Shaping a minibinder for a DUF6455 family protein

Our target is a DUF6455 family protein from Rhodospirillales, or possibly one domain of it. Its site is a largely helical surface, where hydrophobic side chains lie among prolines and a few charged residues. Every structure and binding outcome here is a prediction, with no measured affinity behind it.

The target sequence: MDHKTALNQAPPKEMAAMMLTIAVDPEKMATDWGRVQLQHAVRRCHGCSALYTCRYWLGDAHRNPRAFREFCPNAGLLERFRGDRRGKARQTVGS

Our starting binder, of 77 residues: SKSLKEQIIDLYMTFMKVIFEAMMLEEELETEELLEELEKKGKKKLKKRIAAAEPEIKKLIKMMKKMQKEYLEEQAN

This is the structural model for those sequences.
């Protein structure tokens, strides 16, 4: 695959760090819908104007776990990728 | 030398790169099917690469879940 295409779609390290921090479920990201949304999410993150806020929040051990919703352009999407907080995921991938 | 946190971040990035490559190969296959003259050789190569992506994605998911669980246990002391 052409390296030029990969550069335009390269996931930012901050986006991956956010996914780890909020504990996303990679199975939800691998659905057909999720894969398309990931591509859009990477583009939104590359255009994000809140990079320093994001990096500071990600590095803050005492961070408010809800504050990313106020600055992250992907907050709503990433929330949809989180697992069930009380058990295993209930979402049906095929729907 | 890489920390567990850094290794997991790298896995998330690799996971997304593999998905994006598979999506691009699917688009290329659609183009190859529209360009009948180049269909035979290029289509076979693209189908083989697309077929290889799904087991790789599943393998990455398993690794990401395992390492995420280990990381969360470290955070819980």
């Amino acid at each position: 695959m052409d390296h030029k295409t990969a550069l335009n779609q390269a996931p930012p390290k901050e986006m991956a760090a956010m996914m780890l921090t909020i504990a996303v479920d990679p199975e939800k990201m691998a659905t057909d819908w999720g894969r398309v949304q990931l591509q859009h999410a990477v583009r939104r993150c590359h255009g994000c104007s809140a990079l320093y806020t994001c990096r500071y929040w990600l590095g803050d051990a005492h961070r408010n776990p809800r504050a990313f919703r106020e600055f992250c352009p992907n907050a709503g999407l990433l929330e949809r990728f989180r697992g069930d907080r009380r058990g295993k995921a209930r979402q049906t991938v095929g729907s | 030398s890489k920390s567990l946190k850094e290794q997991i971040i790298d896995l998330y990035m690799t996971f997304m790169k593999v998905i994006f490559e598979a999506m691009m190969l699917e688009e290329e296959l659609e183009t190859e099917e529209l360009l009948e003259e180049l269909e035979k050789k290029g289509k076979k190569k693209l189908k083989k690469r697309i077929a290889a992506a799904e087991p790789e994605i599943k393998k990455l998911i398993k690794m990401m879940k395992k390492m995420q669980k280990e990381y969360l246990e470290e955070q819980a002391n």

The binder's first helix lies across target Pro11, Ala16, Met19, Leu20, Met29 and Leu38. Its second covers target Pro26 and forms salt bridges with target Glu27 and Arg35. We compare each candidate with the baseline, the best design so far. Mutations always belong to the binder, and target residues are labelled as such.

1. We begin with p.Lys17Leu/p.Ile19Val/p.Phe20Leu. Lys17 touches target Pro11, Ile19 meets target Arg35, and Phe20 rests against target Leu38, Gln39 and Val42. The candidate ranks worse, and no reliable complex emerges. Shrinking two hydrophobic side chains may leave the interface underfilled.

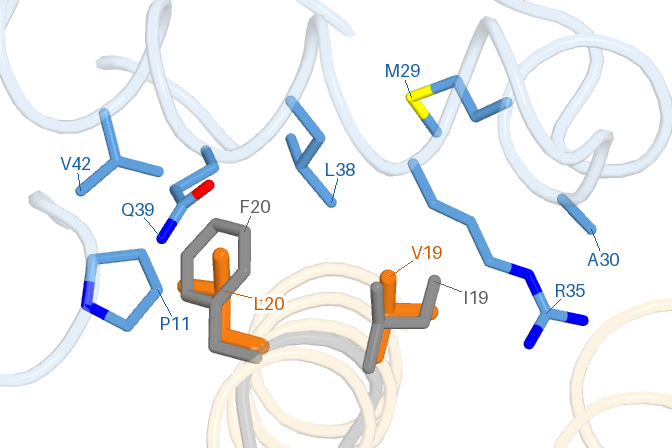
Mutations p.Phe20Leu/p.Ile19Val near target Arg35, Leu38 and Val42, with old side chains gray, new ones orange and target residues blue. These views use one predicted model apiece and draw its polar contacts as dashes; the text follows the consensus of the predictions, so the two can differ.

2. Next comes p.Tyr12Leu/p.Met24Phe/p.Ile61Pro. Tyr12 lies among target Ala16, Met19, Val24 and Met29, Met24 has no regular partner, and Ile61 covers target Pro26 and Glu27. Predicted affinity is lower, with the binder's placement uncertain. Losing the ring could cost packing, and proline may disrupt the second helix.

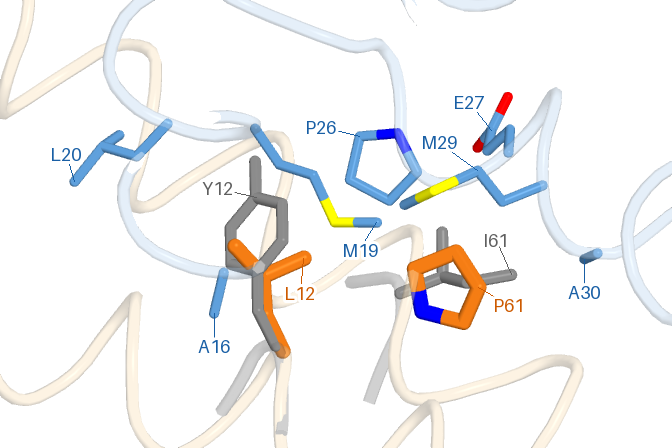
Mutations p.Tyr12Leu/p.Ile61Pro with target Met19, Pro26 and Met29.

3. In p.Phe20Tyr/p.Arg49Ser/p.Ile61Met, we change the ring beside target Leu38 and Val42, an arginine off the interface, and the isoleucine over target Pro26. This is expected to be a weaker binder. Its geometry is unresolved, so we can only suspect that the added hydroxyl or the flexible methionine fits poorly.

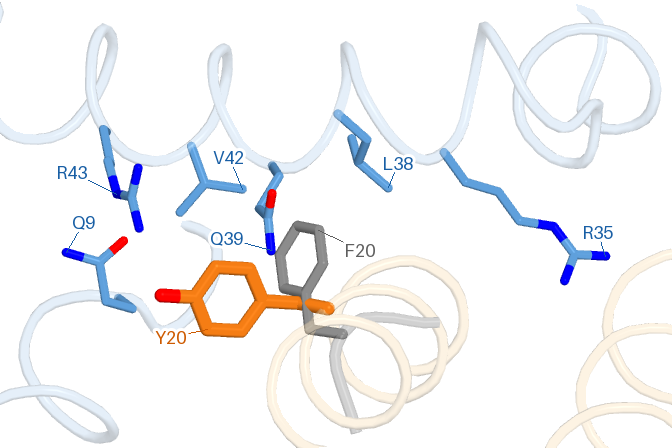
Mutation p.Phe20Tyr with target Leu38, Gln39 and Val42.

4. Now consider p.Lys5Arg/p.Met23Phe/p.Met24Tyr. Lys5 grazes target Leu20 and Leu58, Met23 contacts target Arg35 and Val36, and Met24 makes no lasting contact. The candidate ranks far better and becomes the baseline, carrying all three mutations forward. Arg5 settles against target Leu20, Phe23 keeps methionine's partners, and Tyr24 finds no consistent one. Elsewhere, Tyr12 gains a hydrogen bond to the target Val24 backbone and Thr31 reaches target Val36, while Phe15 leaves target Pro26. The binder may be seated more snugly, but we cannot credit any single mutation.

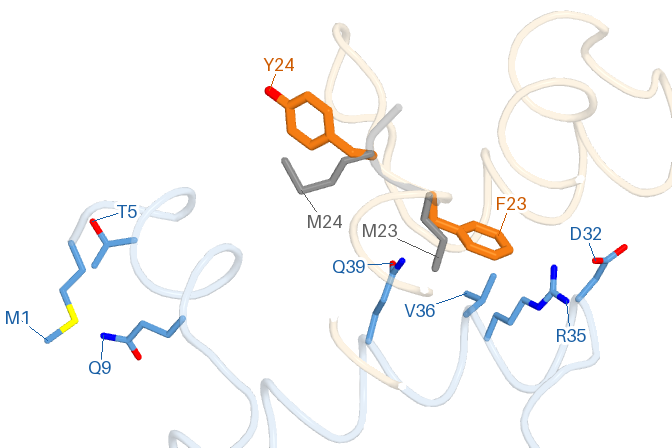
Mutations p.Met23Phe/p.Met24Tyr with target Met1, Arg35, Val36 and Gln39.

5. We turn to p.Met13Phe/p.Tyr71Lys. Met13 fits against target Pro11, Pro12, Lys13 and Ala16, while Tyr71 covers target Leu20. The pair is predicted to destabilize the complex greatly, leaving no dependable structure. A rigid ring may not fit where methionine bends, and lysine is probably a poorer cover for leucine.

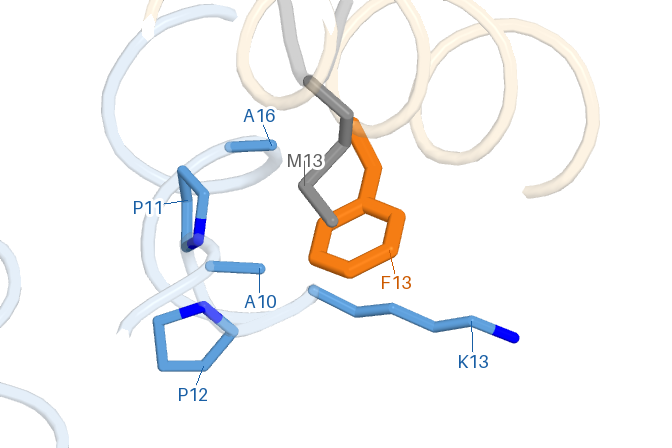
Mutation p.Met13Phe with target Pro11, Pro12, Lys13 and Ala16.

6. With p.Phe15Trp/p.Met16Leu/p.Ile19Glu, we stay on the first helix. Phe15 touches target Met29, Met16 reaches target Pro11, Met15, Ala16 and Met19, and Ile19 meets target Arg35. Predicted affinity is much lower, and the arrangement is unclear. Glutamate near arginine looks attractive, but isoleucine may be serving as a nonpolar surface for the arginine's carbon chain. The other mutations could also spoil the fit.

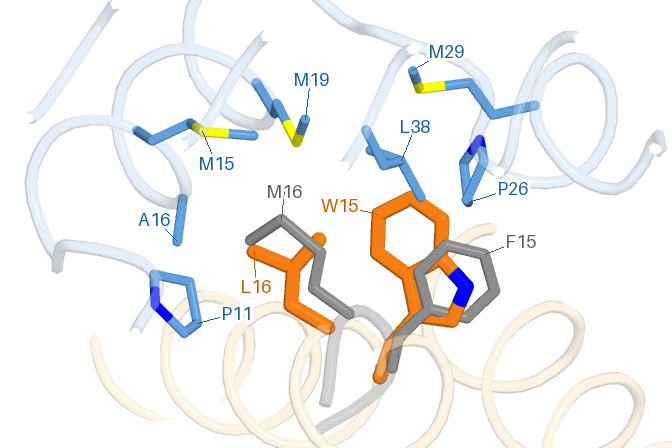
Mutations p.Met16Leu/p.Phe15Trp with target Pro11, Met19 and Met29.

7. Take p.Tyr12Phe/p.Phe23Met/p.Met67Lys. Tyr12 sits in the hydrophobic patch around target Met19 and bonds to the target Val24 backbone. Phe23 contacts target Arg35 and Val36, and Met67 has no regular partner. The candidate is predicted to bind far worse, with no trustworthy complex. Phenylalanine cannot make that hydrogen bond, but this does not establish the cause; lysine at 67 might instead unsettle the binder's own fold.

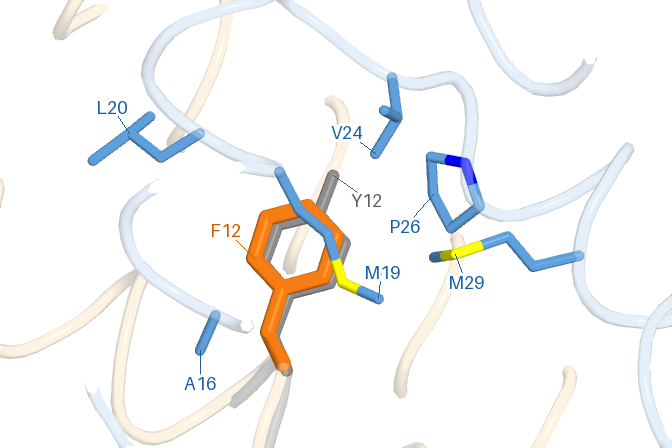
Mutation p.Tyr12Phe with target Met19, Val24 and Met29.

8. Here we have p.Arg5Asp/p.Ile19Asn/p.Ile57Glu. Arg5 lies against target Leu20, Ile19 against target Arg35, and Ile57 brushes target Ala30 and Arg35. It ranks far worse, and the binder cannot be placed with confidence. All three replacements offer less nonpolar surface, which plausibly loosens the packing.

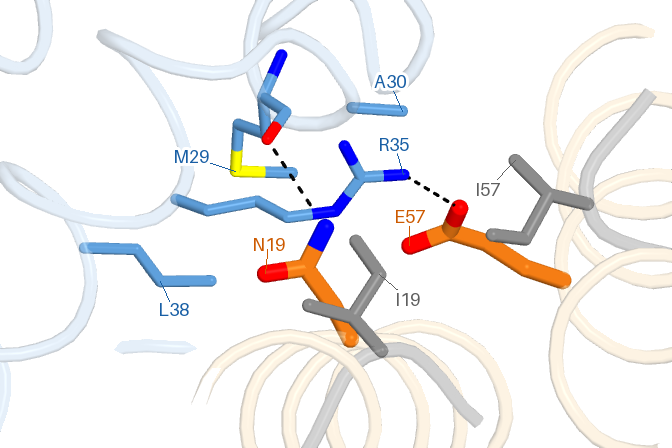
Mutations p.Ile19Asn/p.Ile57Glu with target Ala30, Arg35 and Leu38.

9. The mutations p.Ile9Leu/p.Tyr12Phe/p.Met13Gln surround target Ala16. Ile9 also touches target Ala17, Tyr12 spans the target Met19 patch, and Met13 lines target Pro11 through Lys13. We expect a weaker binder. Leu9 adds target Leu20, but Phe12 loses target Val24 and Met29, and Phe20 loses target Leu38. Gln13 exchanges methionine's packing for a hydrogen bond to the target Pro11 backbone, possibly a poor trade.

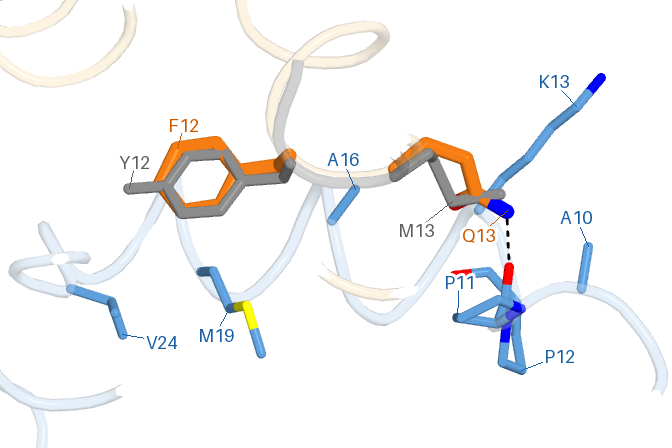
Mutations p.Tyr12Phe/p.Met13Gln with target Pro11, Ala16, Met19 and Val24.

10. Both helices change in p.Ile8Phe/p.Ile57Lys/p.Lys65Trp. Ile8 contacts target Leu20, Ile57 skims target Ala30 and Arg35, and Lys65 lies over target Pro26 while pairing with target Glu27. Predicted affinity falls sharply, and no clear binding mode remains. Tryptophan cannot keep the salt bridge, and Lys57 may bring positive charge too near target Arg35.

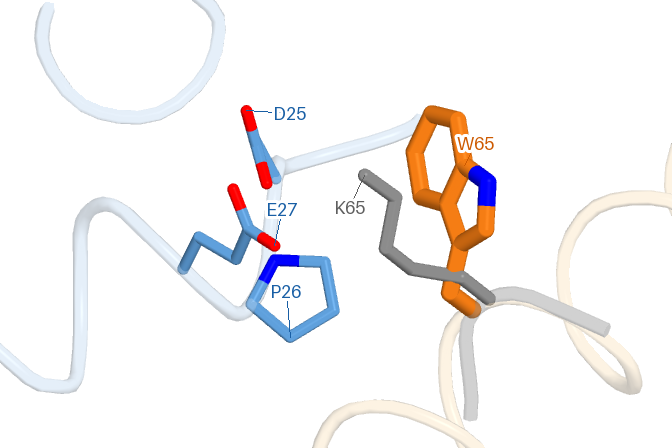
Mutation p.Lys65Trp with target Asp25, Pro26 and Glu27.

11. Now we try p.Arg5Glu/p.Phe20Trp. Arg5 rests on target Leu20, and Phe20 on target Pro11, Leu38, Gln39 and Val42. This candidate is predicted to bind much worse. Glu5 hardly reaches the leucine, and Trp20 picks up target Leu7 but gives up target Leu38. Those losses may outweigh gains elsewhere, including a salt bridge from Lys65 to target Asp25.

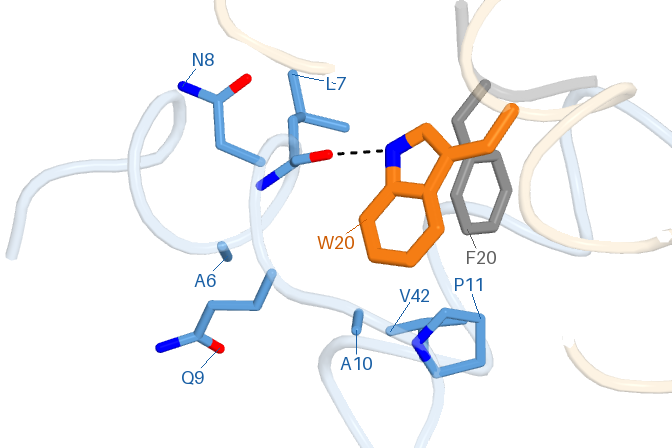
Mutation p.Phe20Trp with target Leu7, Pro11 and Val42.

12. In p.Ile9Val/p.Glu54Tyr/p.Met64Tyr, Ile9 starts against target Ala16 and Ala17, Glu54 pairs with target Arg35, and Met64 touches target Pro26. The result ranks far worse, without a credible bound structure. Removing the charge that partners the arginine is one likely cost, though a shorter residue at 9 or a bulkier one at 64 could contribute.

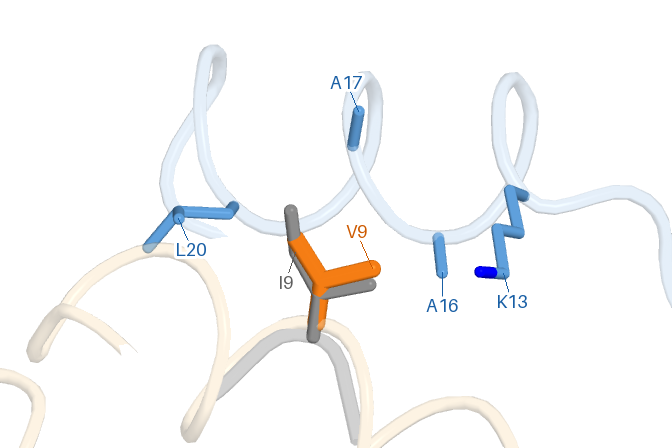
Mutation p.Ile9Val with target Ala16, Ala17 and Leu20.

13. Next, p.Phe20Ser/p.Lys65Ala replaces the ring between target Pro11 and Val42 and the lysine paired with target Glu27. A much weaker binder is expected, and its position is undetermined. Trimming both side chains presumably sacrifices hydrophobic packing and charge pairing together.

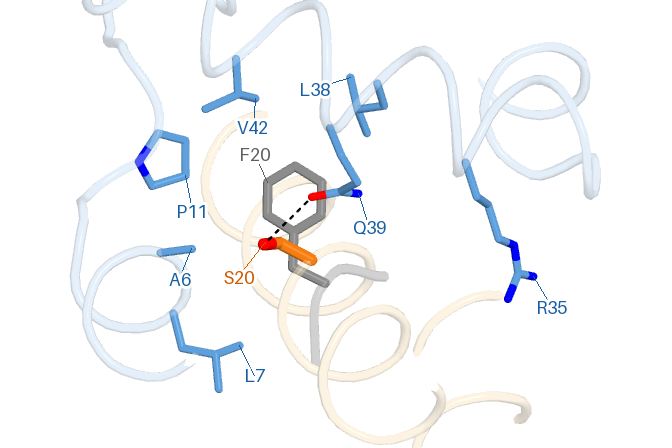
Mutation p.Phe20Ser with target Pro11, Leu38 and Val42.

14. We come to p.Ile9Glu/p.Phe20Trp/p.Lys65Phe. Ile9 covers target Ala16 and Ala17, Phe20 occupies the target Leu38 patch, and Lys65 meets target Pro26 and Glu27. The combination is predicted to destabilize the complex. Glu9 retains only target Ala17, and Phe65 disengages. Trp20 hydrogen-bonds to the target Ala6 backbone but loses target Pro11 and Leu38. Both tryptophan models abandon that leucine, suggesting the larger ring cannot sit as phenylalanine does.

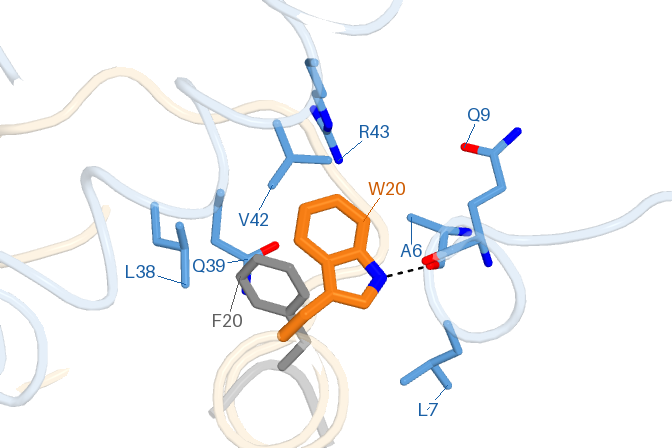
Mutation p.Phe20Trp with target Ala6, Leu38, Gln39 and Val42.

15. Consider p.Ile19Ala/p.Leu35Phe/p.Ile57Ser. Ile19 contacts target Arg35, Leu35 touches target Trp33, and Ile57 lightly meets target Ala30 and Arg35. Predicted affinity is lower. Ala19 still reaches the arginine, but Phe35 and Ser57 have no lasting partners. Target Arg35 also loses Phe23 and its salt bridge with Glu54, so the two isoleucines may help hold it in place.

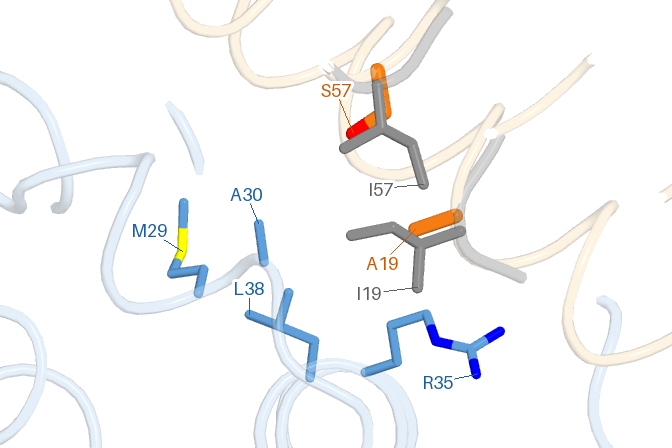
Mutations p.Ile19Ala/p.Ile57Ser with target Ala30, Arg35 and Leu38.

16. With p.Tyr12His/p.Phe23Gln/p.Ile57Glu, we alter the ring on target Met19, the ring on target Arg35 and Val36, and the isoleucine grazing target Ala30. It is predicted to bind far worse, and the model offers no reliable contacts. More polar side chains probably suit these nonpolar contacts badly.

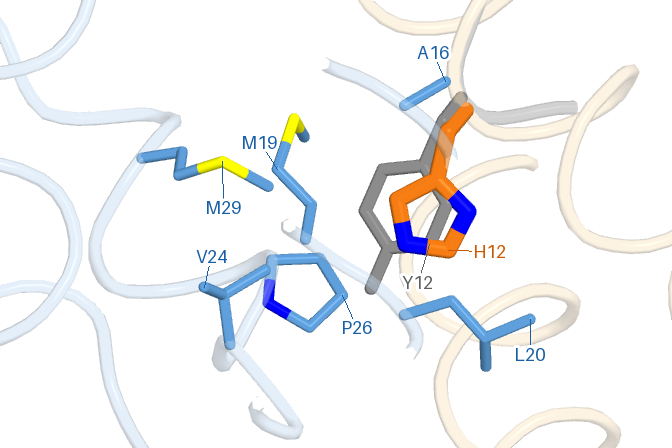
Mutation p.Tyr12His with target Met19, Leu20, Val24 and Met29.

17. Now take p.Tyr12Phe/p.Phe15Ile. Both original rings touch target Met29, and Tyr12 also bonds to the target Val24 backbone. The candidate ranks better, and both mutations enter the baseline. Phe12 loses the hydrogen bond but keeps every packing partner, while Ile15 only brushes target Pro26 and Met29. Ile9 gains target Lys13 and Leu20, and Lys65 pairs with target Asp25. A smaller neighbor may let Phe12 settle. Since this same phenylalanine appears in candidates 7 and 9, its surroundings seem to matter more than the missing hydroxyl.

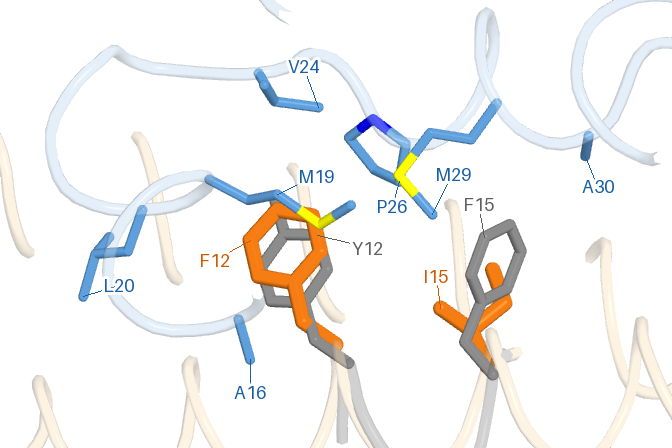
Mutations p.Tyr12Phe/p.Phe15Ile with target Met19, Val24, Pro26 and Met29.

18. In p.Phe23Met/p.Leu38Ile/p.Met64Ile, Phe23 contacts target Arg35 and Val36, and its backbone hydrogen-bonds to target Gln39. Leu38 is in a binder loop off the interface, and Met64 touches target Pro26. Predicted affinity is far lower. Met23 lies against all three partners without the hydrogen bond, Ile38 stays unengaged, and Ile64 keeps the proline. Ile9 loses target Leu20 and Phe20 loses target Pro11, but other contacts form, and these shifts hardly explain so large a drop.

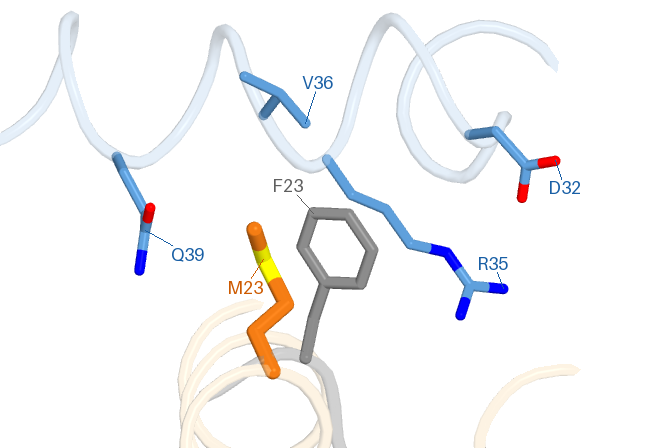
Mutation p.Phe23Met with target Arg35, Val36 and Gln39.

19. We move to p.Lys17Gly/p.Phe23Met/p.Lys40Glu. Lys17 only grazes target Pro11, Phe23 meets target Arg35, Val36 and Gln39, and Lys40 has no regular partner. This is expected to be a stronger binder, and all three mutations are kept. Met23 has the same partners as in candidate 18, which points to the other mutations there as the likelier problem. Neither Gly17 nor Glu40 engages the target. Ile15 closes on target Met29, while Met16 leaves target Ala16 and Thr31 disengages. The contacts give no clear reason for the gain.

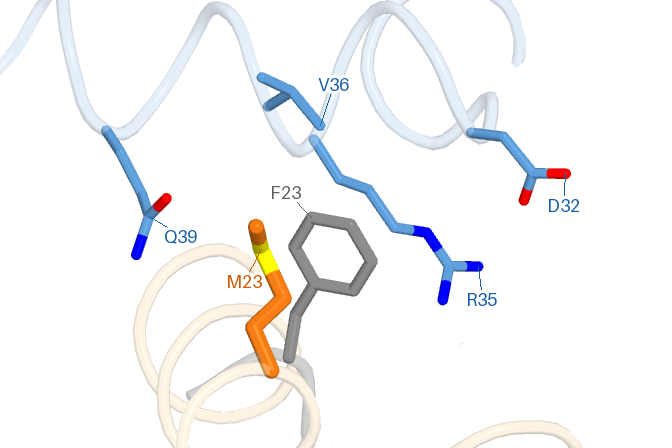
Mutation p.Phe23Met with target Asp32, Arg35, Val36 and Gln39.

Candidate 19 is our best design overall. It ranks far better than the start and has a confidently predicted interface. It carries p.Lys5Arg/p.Tyr12Phe/p.Phe15Ile/p.Lys17Gly/p.Met24Tyr/p.Lys40Glu, with position 23 back at methionine and Tyr24 now touching target Met1.

The final sequence: SKSLREQIIDLFMTIMGVIFEAMYLEEELETEELLEELEEKGKKKLKKRIAAAEPEIKKLIKMMKKMQKEYLEEQAN

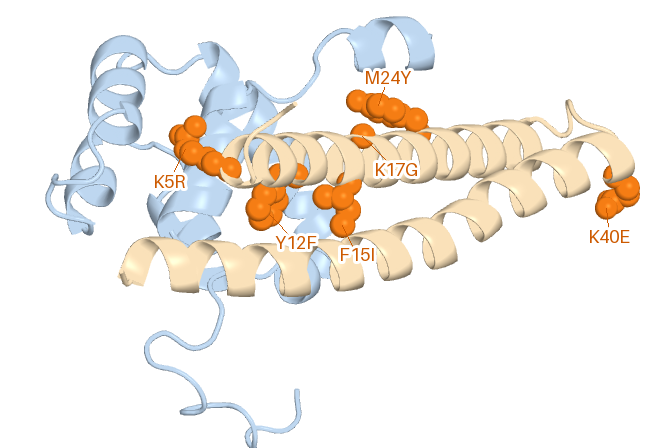
The final complex, with the target pale blue, the binder pale orange and side chains that differ from the start as orange spheres.

So what does this target want? The predictions favor a hydrophobic stripe along the first helix. Phenylalanine at 12, paired with isoleucine at 15, covers the patch around target Met19 and Met29. Flexible methionines at 13 and 16 fit around target Pro11, and phenylalanine at 20 reaches target Leu38 and Val42. Arg5, Ile8 and Ile9, joined by Tyr71, cover target Leu20. Beside target Arg35, the models favor isoleucine at 19 and accept methionine or phenylalanine at 23.

On the second helix, they favor Ile61 and Met64 over target Pro26, with complementary charges nearby: Glu54 for target Arg35, and Lys65 for target Asp25 and Glu27. Gln68 adds a hydrogen bond to the target Val24 backbone.

Because mutations come in groups, the warnings are inferences. The predictions argue against resizing the ring at 20, shrinking Ile19, placing an acid at 5, putting polar residues at 9, 13, 19 or 57, and removing either salt-bridging side chain. They favor closely fitted nonpolar contacts, which a larger ring or an extra hydrogen bond does not reliably replace.